Designing an antibody against a fungal DUF718 domain protein

The target is a DUF718 domain protein from Dikarya, possibly one domain of a longer chain.

Target sequence: MWKPHAPPPTRVTKSPDPEPKRAVRRIAQIVKLKPEFVSKYKEVHAAVWPEVLEQIKACNIEDYSIFHDAGTGILFASFKYVGNDYTSDMERMRENPKVKEWWAMTDGFQESFVPGAHSSESGPPWWREVEEVFYLE

Starting antibody Fv: VH: EVQLVESGGGLVQPGGSLRLSCAASGFTSNINEVHWVRQAPGKGLEWVASIDLEDGLISYADSVKGRFTISADTSKNTAYLQMNSLRAEDTAVYYCARLRISEETYWGQGTLVTVSS VL: DIQMTQSPSSLSASVGDRVTITCRASQSIFFLLAWYQQKPGKAPKLLIYSAKSLASGVPSRFSGSRSGTDFTLTISSLQPEDFATYYCQQNLNTPYTFGQGTKVEIK

This is the structural model for those sequences.
């Protein structure tokens, strides 16, 4: 599923190609937040470790938001990926010991929608990616 | 300055009742979370109860369930601990506290409850 | 319920000594552990939050560490004002249990 953004096939023309724009992937994901951990989840995210924030930025993630719907218990995350090698960047994030420690905690507050998922560290993705059906710049 | 001030402690006979108050001041918003922690003379700290008005969670230690009731009045920035059916082992200094996983943790000075004949 | 087993119950040390206090959680609490200092007649004072983070205004001689469910408070060079009782507390789930305390006495 996390195939790197493949550039479109280069078309050979005599006219100048437009200047390449930075590739942007918009990603949206969902997971369930256990009701007994709503307050704790908000508390820990008010003071995310600087090392985790730095790694997110170093992995070319921008505009990262997490929203909570109290009625359904759903957490909605969205972000932009602006790098060149998504697979490599996500692998680097997963290998960071501070990120692993953070995810181990937040996994404990959450319930995955993905069959067979049991952690953010390994196996099927913990957060379920959802389809973008509309975008306006 | 953030302050938590307990009141309502005193001497009470076994089987009696007492209501403790915890007045909060200096917070930028209304009080949303209060913990009660007690310490019997010469003993360690024991968590007693908490109320979190944001997610609706109210919890009690097994030693006080069914006898103590925690509540809050957000319009007065005050939390309460209603203590019924008091026993000698409930004798302690009672602290109200805001216990966080961050450095925004605050404690009151405590109020003494003595349960004795 | 999560038990917090703290050791030792008391210790005596000289000014300048390195002091180590340990706390073991009966199950995983991740990094959600706080260390408190309490002096006689006073409310507890936060020293360390999130297992390793030093609270503002706390001297740098205090530090916390974690290995799995084992947590350690270290005072690198004991000072006269460090004579107190120290408690750990888990912050994961109710009841938010404390360790039984460690009384540090100056020789």
């Amino acid at each position: 599923m996390w195939k790197p953004h493949a550039p479109p096939p280069t078309r050979v023309t005599k006219s100048p190609d437009p200047e390449p724009k930075r590739a942007v992937r918009r990603i949206a994901q969902i997971v369930k937040l256990k009701p007994e951990f709503v307050s704790k989840y908000k508390e820990v995210h008010a003071a995310v470790w600087p090392e985790v924030l730095e790694q997110i930025k170093a992995c070319n993630i921008e505009d990262y938001s997490i929203f909570h719907d109290a009625g359904t218990g759903i957490l909605f995350a969205s972000f932009k990926y602006v790098g060149n090698d998504y697979t490599s960047d996500m692998e680097r994030m997963r290998e960071n010991p501070k990120v692993k420690e953070w995810w181990a905690m937040t996994d404990g507050f959450q319930e995955s929608f993905v069959p067979g998922a049991h952690s953010s560290e390994s196996g099927p993705p913990w957060w379920r990616e959802v389809e973008e059906v509309f975008y306006l710049e | 300055e953030v302050q938590l001030v307990e009141s309502g402690g005193g001497l009470v006979q076994p089987g009696g009742s007492l209501r403790l108050s915890c007045a909060a001041s200096g917070f930028t918003s209304n009080i949303n979370e209060v913990h009660w922690v007690r310490q019997a003379p010469g003993k360690g700290l024991e968590w007693v109860a908490s109320i979190d008005l944001e997610d609706g969670l109210i919890s009690y230690a097994d030693s006080v369930k069914g006898r103590f009731t925690i509540s809050a009045d957000t319009s007065k920035n005050t939390a309460y601990l209603q203590m019924n059916s008091l026993r000698a082992e409930d004798t302690a200094v009672y602290y109200c506290a805001r216990l966080r996983i961050s450095e925004e943790t605050y404690w009151g000075q405590g109020t003494l409850v003595t349960v004795s004949s | 319920d999560i038990q917090m087993t703290q050791s030792p119950s008391s210790l005596s040390a000289s000014v300048g000594d390195r002091v180590t206090i340990t706390c073991r959680a009966s199950q995983s609490i991740f990094f959600l552990l706080a260390w408190y200092q309490q002096k006689p007649g006073k409310a507890p004072k936060l020293l360390i939050y999130s297992a390793k983070s030093l609270a503002s205004g706390v001297p740098s001689r205090f530090s916390g560490s974690r290995s799995g469910t084992d947590f350690t408070l270290t005072i690198s060079s004991l000072q006269p004002e460090d004579f107190a009782t120290y408690y750990c507390q888990q912050n994961l789930n109710t009841p938010y249990t404390f360790g039984q305390g460690t009384k540090v006495e100056i020789k």

The site centres on the target's helical V38–V44 stretch and neighbouring loop residues, alongside a second helical patch bearing E101, W102, A104, M105 and F109. Antibody residues are marked heavy-chain or light-chain and numbered sequentially; all others are the target's. Every structure, gain, loss and tie below is computed rather than measured.

Round 1. Light-chain L32, in CDR-L1, rests against M105. What does L32I do?

Prediction: The score is about level, so the baseline stays. Isoleucine keeps the M105 contact, suggesting that either hydrophobic shape fits.

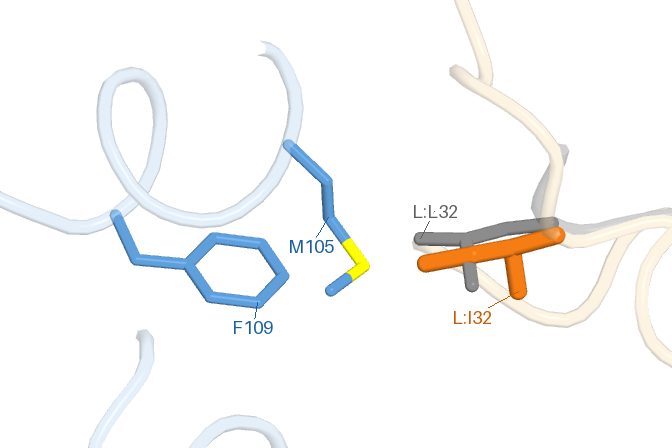
Light-chain L32I near M105 and F109, with the old side chain gray, the new one orange and target residues blue. Here and below, any dashes link polar atoms that lie close in one sampled model; the discussion ignores those that don't recur across predictions.

Round 2. Heavy-chain D55, in CDR-H2, grazes S39, while light-chain N91, in CDR-L3, forms a backbone hydrogen bond to K40. How do D55Y and N91L fare together?

Prediction: The pair is expected to help and becomes the baseline. Tyrosine packs against V38 and A70, and leucine preserves the backbone bond. Covering more nonpolar surface may explain the gain, though neither edit is tested alone.

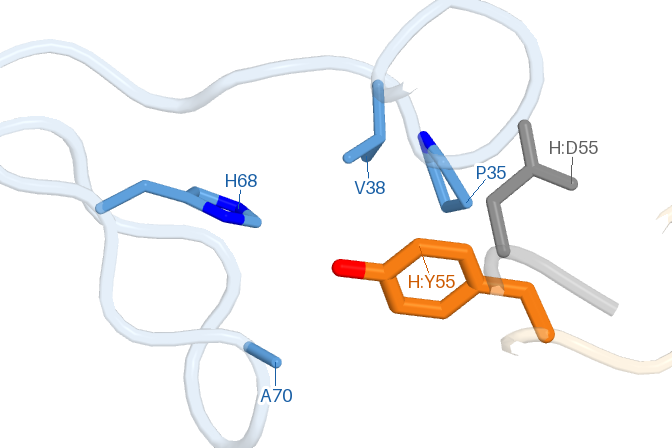
Heavy-chain D55Y near P35, V38, H68 and A70, with the old binder overlaid on the new pose.

Round 3. Heavy-chain L57 lies against P35 and E36. Heavy-chain I101, in CDR-H3, contacts K40, E43 and V44. What follows from L57I with I101H?

Prediction: This design is inferior by the score and is dropped. Isoleucine retains only E36; histidine hydrogen-bonds to K40 but leaves V44. A polar ring may suit this spot poorly, but either edit could be responsible.

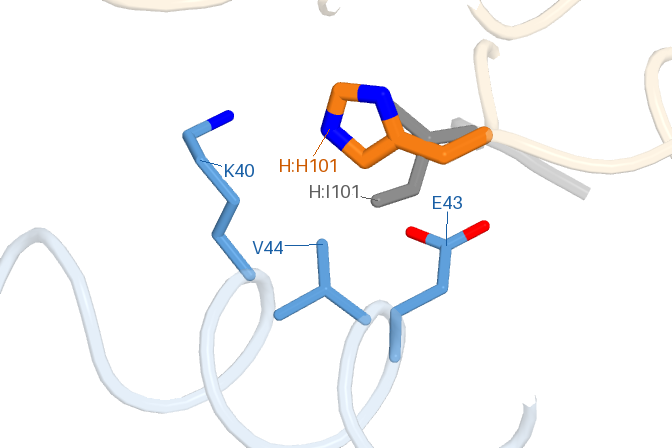
Heavy-chain I101H beside K40, E43 and V44.

Round 4. Heavy-chain R100 forms a salt bridge with E43, and light-chain F30 covers A104 and M105. What is the effect of R100N plus F30A?

Prediction: They are predicted to diminish binding greatly and are discarded. Asparagine touches E43 without the bridge, leaving heavy-chain E33 near that like charge, and alanine loses A104. Both charge pairing and hydrophobic cover probably matter.

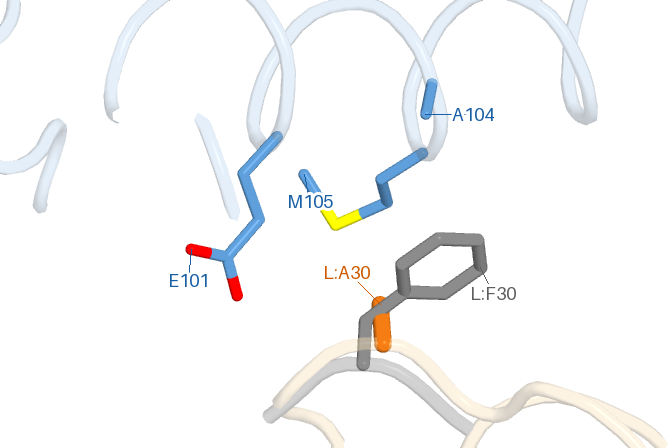
Light-chain F30A beside E101, A104 and M105.

Round 5. Heavy-chain I101 packs against K40, E43 and V44, with a backbone hydrogen bond to E43. How does I101L compare?

Prediction: It roughly ties, leaving the baseline unchanged. Leucine keeps everything but V44, so losing that contact alone seems unlikely to explain round 3.

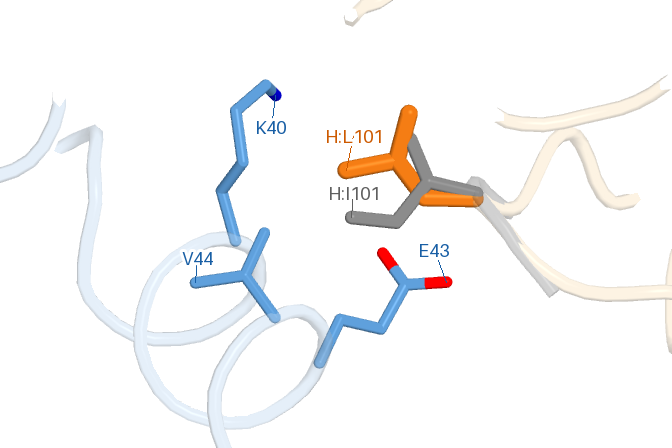
Heavy-chain I101L beside K40, E43 and V44.

Round 6. Heavy-chain L57 meets the loop residues P35 and E36. What happens with the smaller side chain of L57V?

Prediction: Valine comes out ahead and is carried forward. It touches only E36 in this model, while light-chain L92 gains contact with F109. The antibody may settle differently, but the local contacts do not explain the improvement.

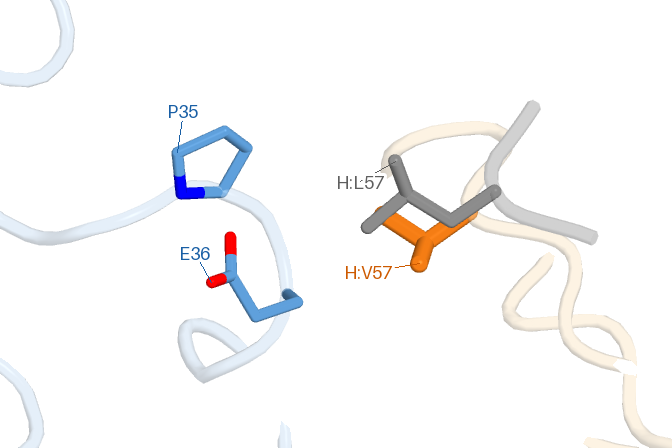
Heavy-chain L57V beside P35 and E36.

Round 7. Light-chain L32 sits against M105. What about L32N, similar in size but polar?

Prediction: The edit is expected to hurt badly and is rejected. Asparagine only brushes K40, V44 and M105, and neighbouring light-chain F31 loses V44, W102 and M105. Since isoleucine is tolerated, hydrophobicity here probably holds the loop against the target.

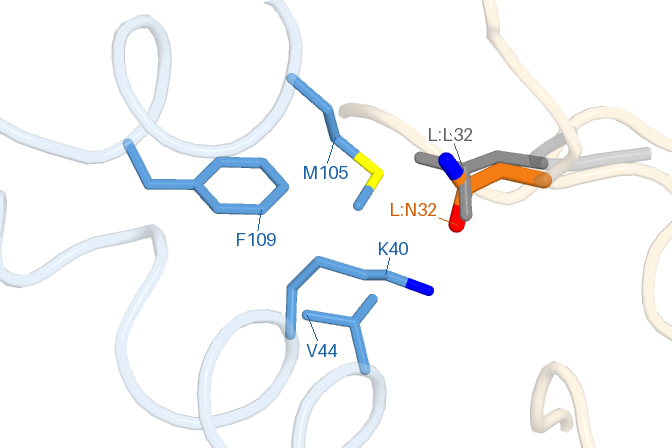
Light-chain L32N near K40, V44, M105 and F109.

Round 8. Heavy-chain L53 has no lasting target contact, whereas light-chain F31 touches V44, W49, W102 and M105. Where do L53S and F31Y lead?

Prediction: The pair is superior by the score and becomes the baseline. Serine makes no steady contact, and tyrosine keeps only W49 and M105. Heavy-chain E33 and R100 gain hydrogen bonds to S39, while heavy-chain E54 loses its K42 salt bridge. These shifts establish neither the cause nor which edit helps.

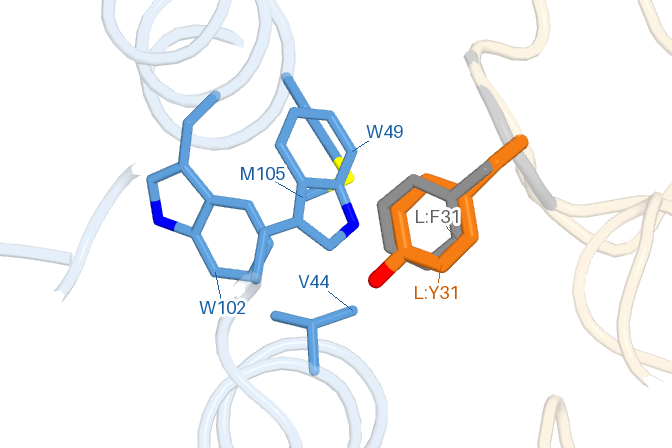
Light-chain F31Y among V44, W49, W102 and M105.

Round 9. Light-chain L91 bonds to K40 through its backbone, and light-chain L92 leans on F109. How does L91I with L92P perform?

Prediction: It falls far behind and is not kept. Isoleucine touches K40 without the bond, proline leaves F109, and light-chain N93 loses F37, although heavy-chain E33 gains a K40 salt bridge. Proline's rigidity, isoleucine's branching near the backbone, or both may distort CDR-L3.

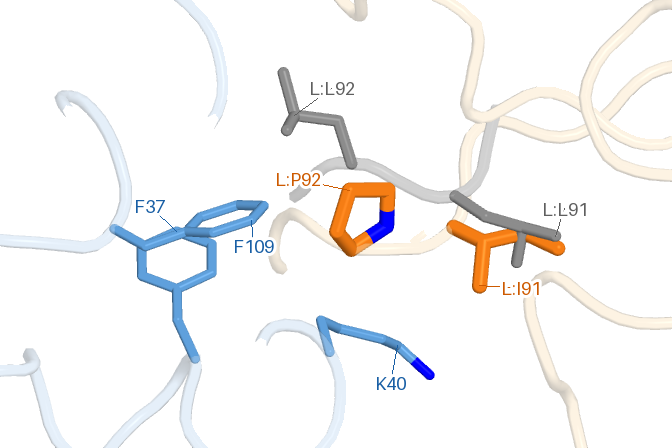
Light-chain L91I and L92P near F37, K40 and F109.

Round 10. Heavy-chain E54 now only skims K42. Does removing its charge with E54Q matter?

Prediction: Little changes by the score, and the baseline holds. Glutamine is equally peripheral; with the salt bridge already gone, there is probably little to lose.

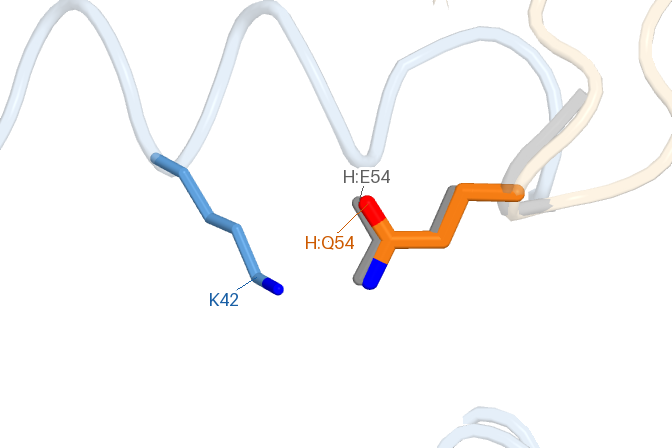
Heavy-chain E54Q beside K42.

Round 11. Heavy-chain E33, in CDR-H1, hydrogen-bonds to S39, and light-chain N93 contacts F37. What do E33D and N93S yield?

Prediction: The result is a near tie, and neither is adopted. Serine still meets F37. The shorter aspartate loses S39, as does heavy-chain R100, but heavy-chain D52 bonds to it instead, perhaps compensating.

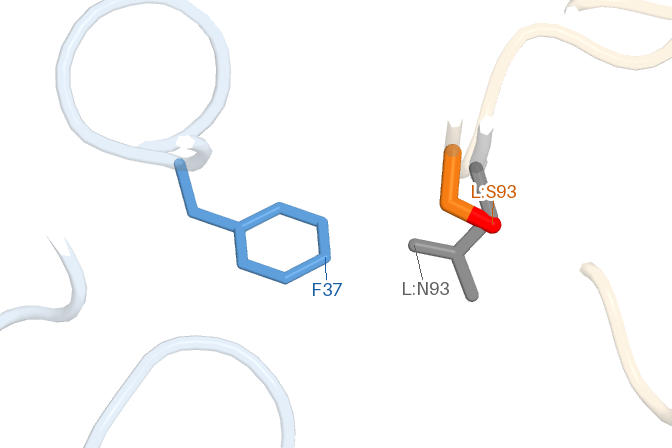
Light-chain N93S beside F37.

Round 12. Heavy-chain E33 reaches S39 in the baseline. What does E33D do alone?

Prediction: The computed effect is again about neutral, so glutamate stays. The same exchange of S39 partners occurs, suggesting that they are interchangeable and that N93S also has little effect.

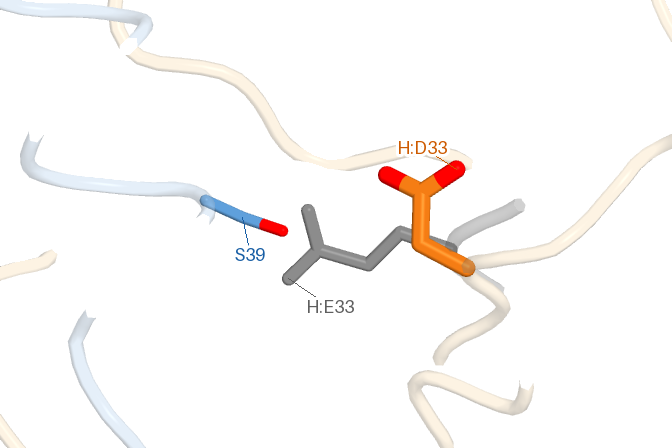
Heavy-chain E33D near S39.

Round 13. Heavy-chain S102 lies at the fringe of E43. How does S102N fare?

Prediction: It is neither ahead nor behind to any real degree, and serine remains. Asparagine also scarcely reaches E43, so this position probably contributes little.

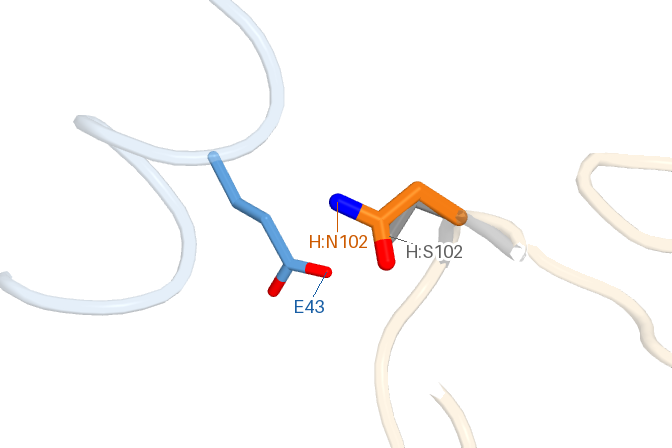
Heavy-chain S102N near E43.

Round 14. Heavy-chain R100 bonds to S39 and pairs with E43, while heavy-chain I101 packs against E43 and V44. What comes of R100F with I101F?

Prediction: The edits are predicted to diminish binding and are set aside. Both rings pack against E43, and heavy-chain F101 also touches K40 and V44, but arginine's bonds vanish. As in round 4, the missing salt bridge is a plausible cause, though never isolated.

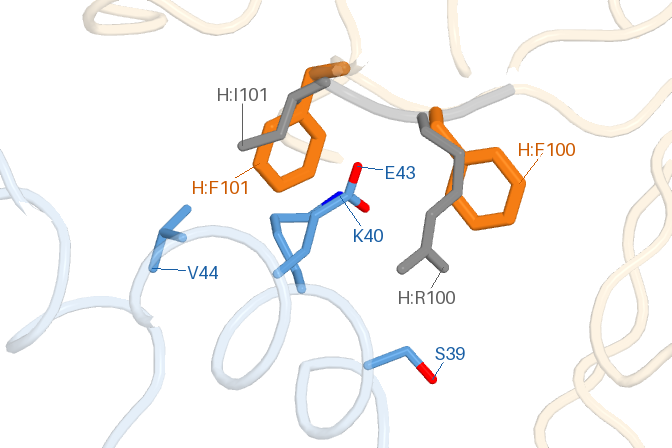
Heavy-chain R100F and I101F near S39, K40, E43 and V44.

Round 15. Heavy-chain Y55 covers V38 and A70 and hydrogen-bonds to K42; light-chain L92 contacts F109. What is the outcome of Y55D with L92W?

Prediction: The pair comes out behind, so the baseline stands. Aspartate keeps V38 and bonds to the S39 backbone but loses A70 and K42. Tryptophan adds M105, while light-chain N93 loses F37. Removing tyrosine may be costly, consistent with round 2, but tryptophan's bulk could also contribute.

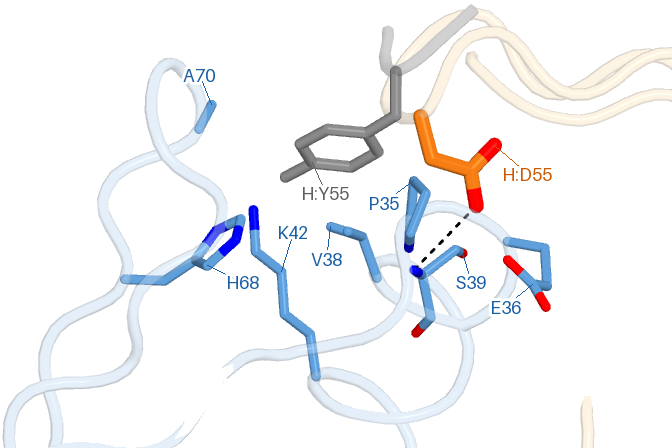
Heavy-chain Y55D near P35, E36, V38, S39, K42, H68 and A70.

The best design comes from round 8, carrying heavy-chain L53S, D55Y and L57V with light-chain F31Y and N91L. It is far superior to the start by the score, and its predicted interface is confident.

Final sequence: VH: EVQLVESGGGLVQPGGSLRLSCAASGFTSNINEVHWVRQAPGKGLEWVASIDSEYGVISYADSVKGRFTISADTSKNTAYLQMNSLRAEDTAVYYCARLRISEETYWGQGTLVTVSS VL: DIQMTQSPSSLSASVGDRVTITCRASQSIFYLLAWYQQKPGKAPKLLIYSAKSLASGVPSRFSGSRSGTDFTLTISSLQPEDFATYYCQQLLNTPYTFGQGTKVEIK

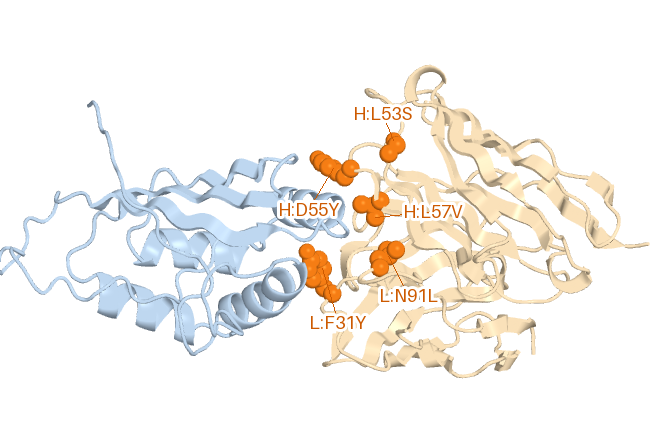
The final complex, with the target pale blue, the binder pale orange and side chains that differ from the start as orange spheres.

The predictions favor hydrophobic cover around M105: aromatic rings at light-chain 30 and 31, and leucine or isoleucine at light-chain 32. Light-chain L91 and L92 supply the K40 backbone bond and F109 packing, while light-chain R66 pairs with E101, an untested contact. On the heavy chain, they favor tyrosine at 55 over V38 and A70, compact valine at 57, arginine at 100 opposite E43, and an aliphatic residue at 101. Heavy-chain 33, 54 and 102 and light-chain 93 tolerate the conservative swaps tried.

The clearest thing to avoid is polar asparagine at light-chain 32. With less certainty, because the edits come in pairs, the predictions also discourage replacing heavy-chain R100 or Y55, placing rings at heavy-chain 101, shrinking light-chain F30, and putting isoleucine at light-chain 91 or proline or tryptophan at light-chain 92.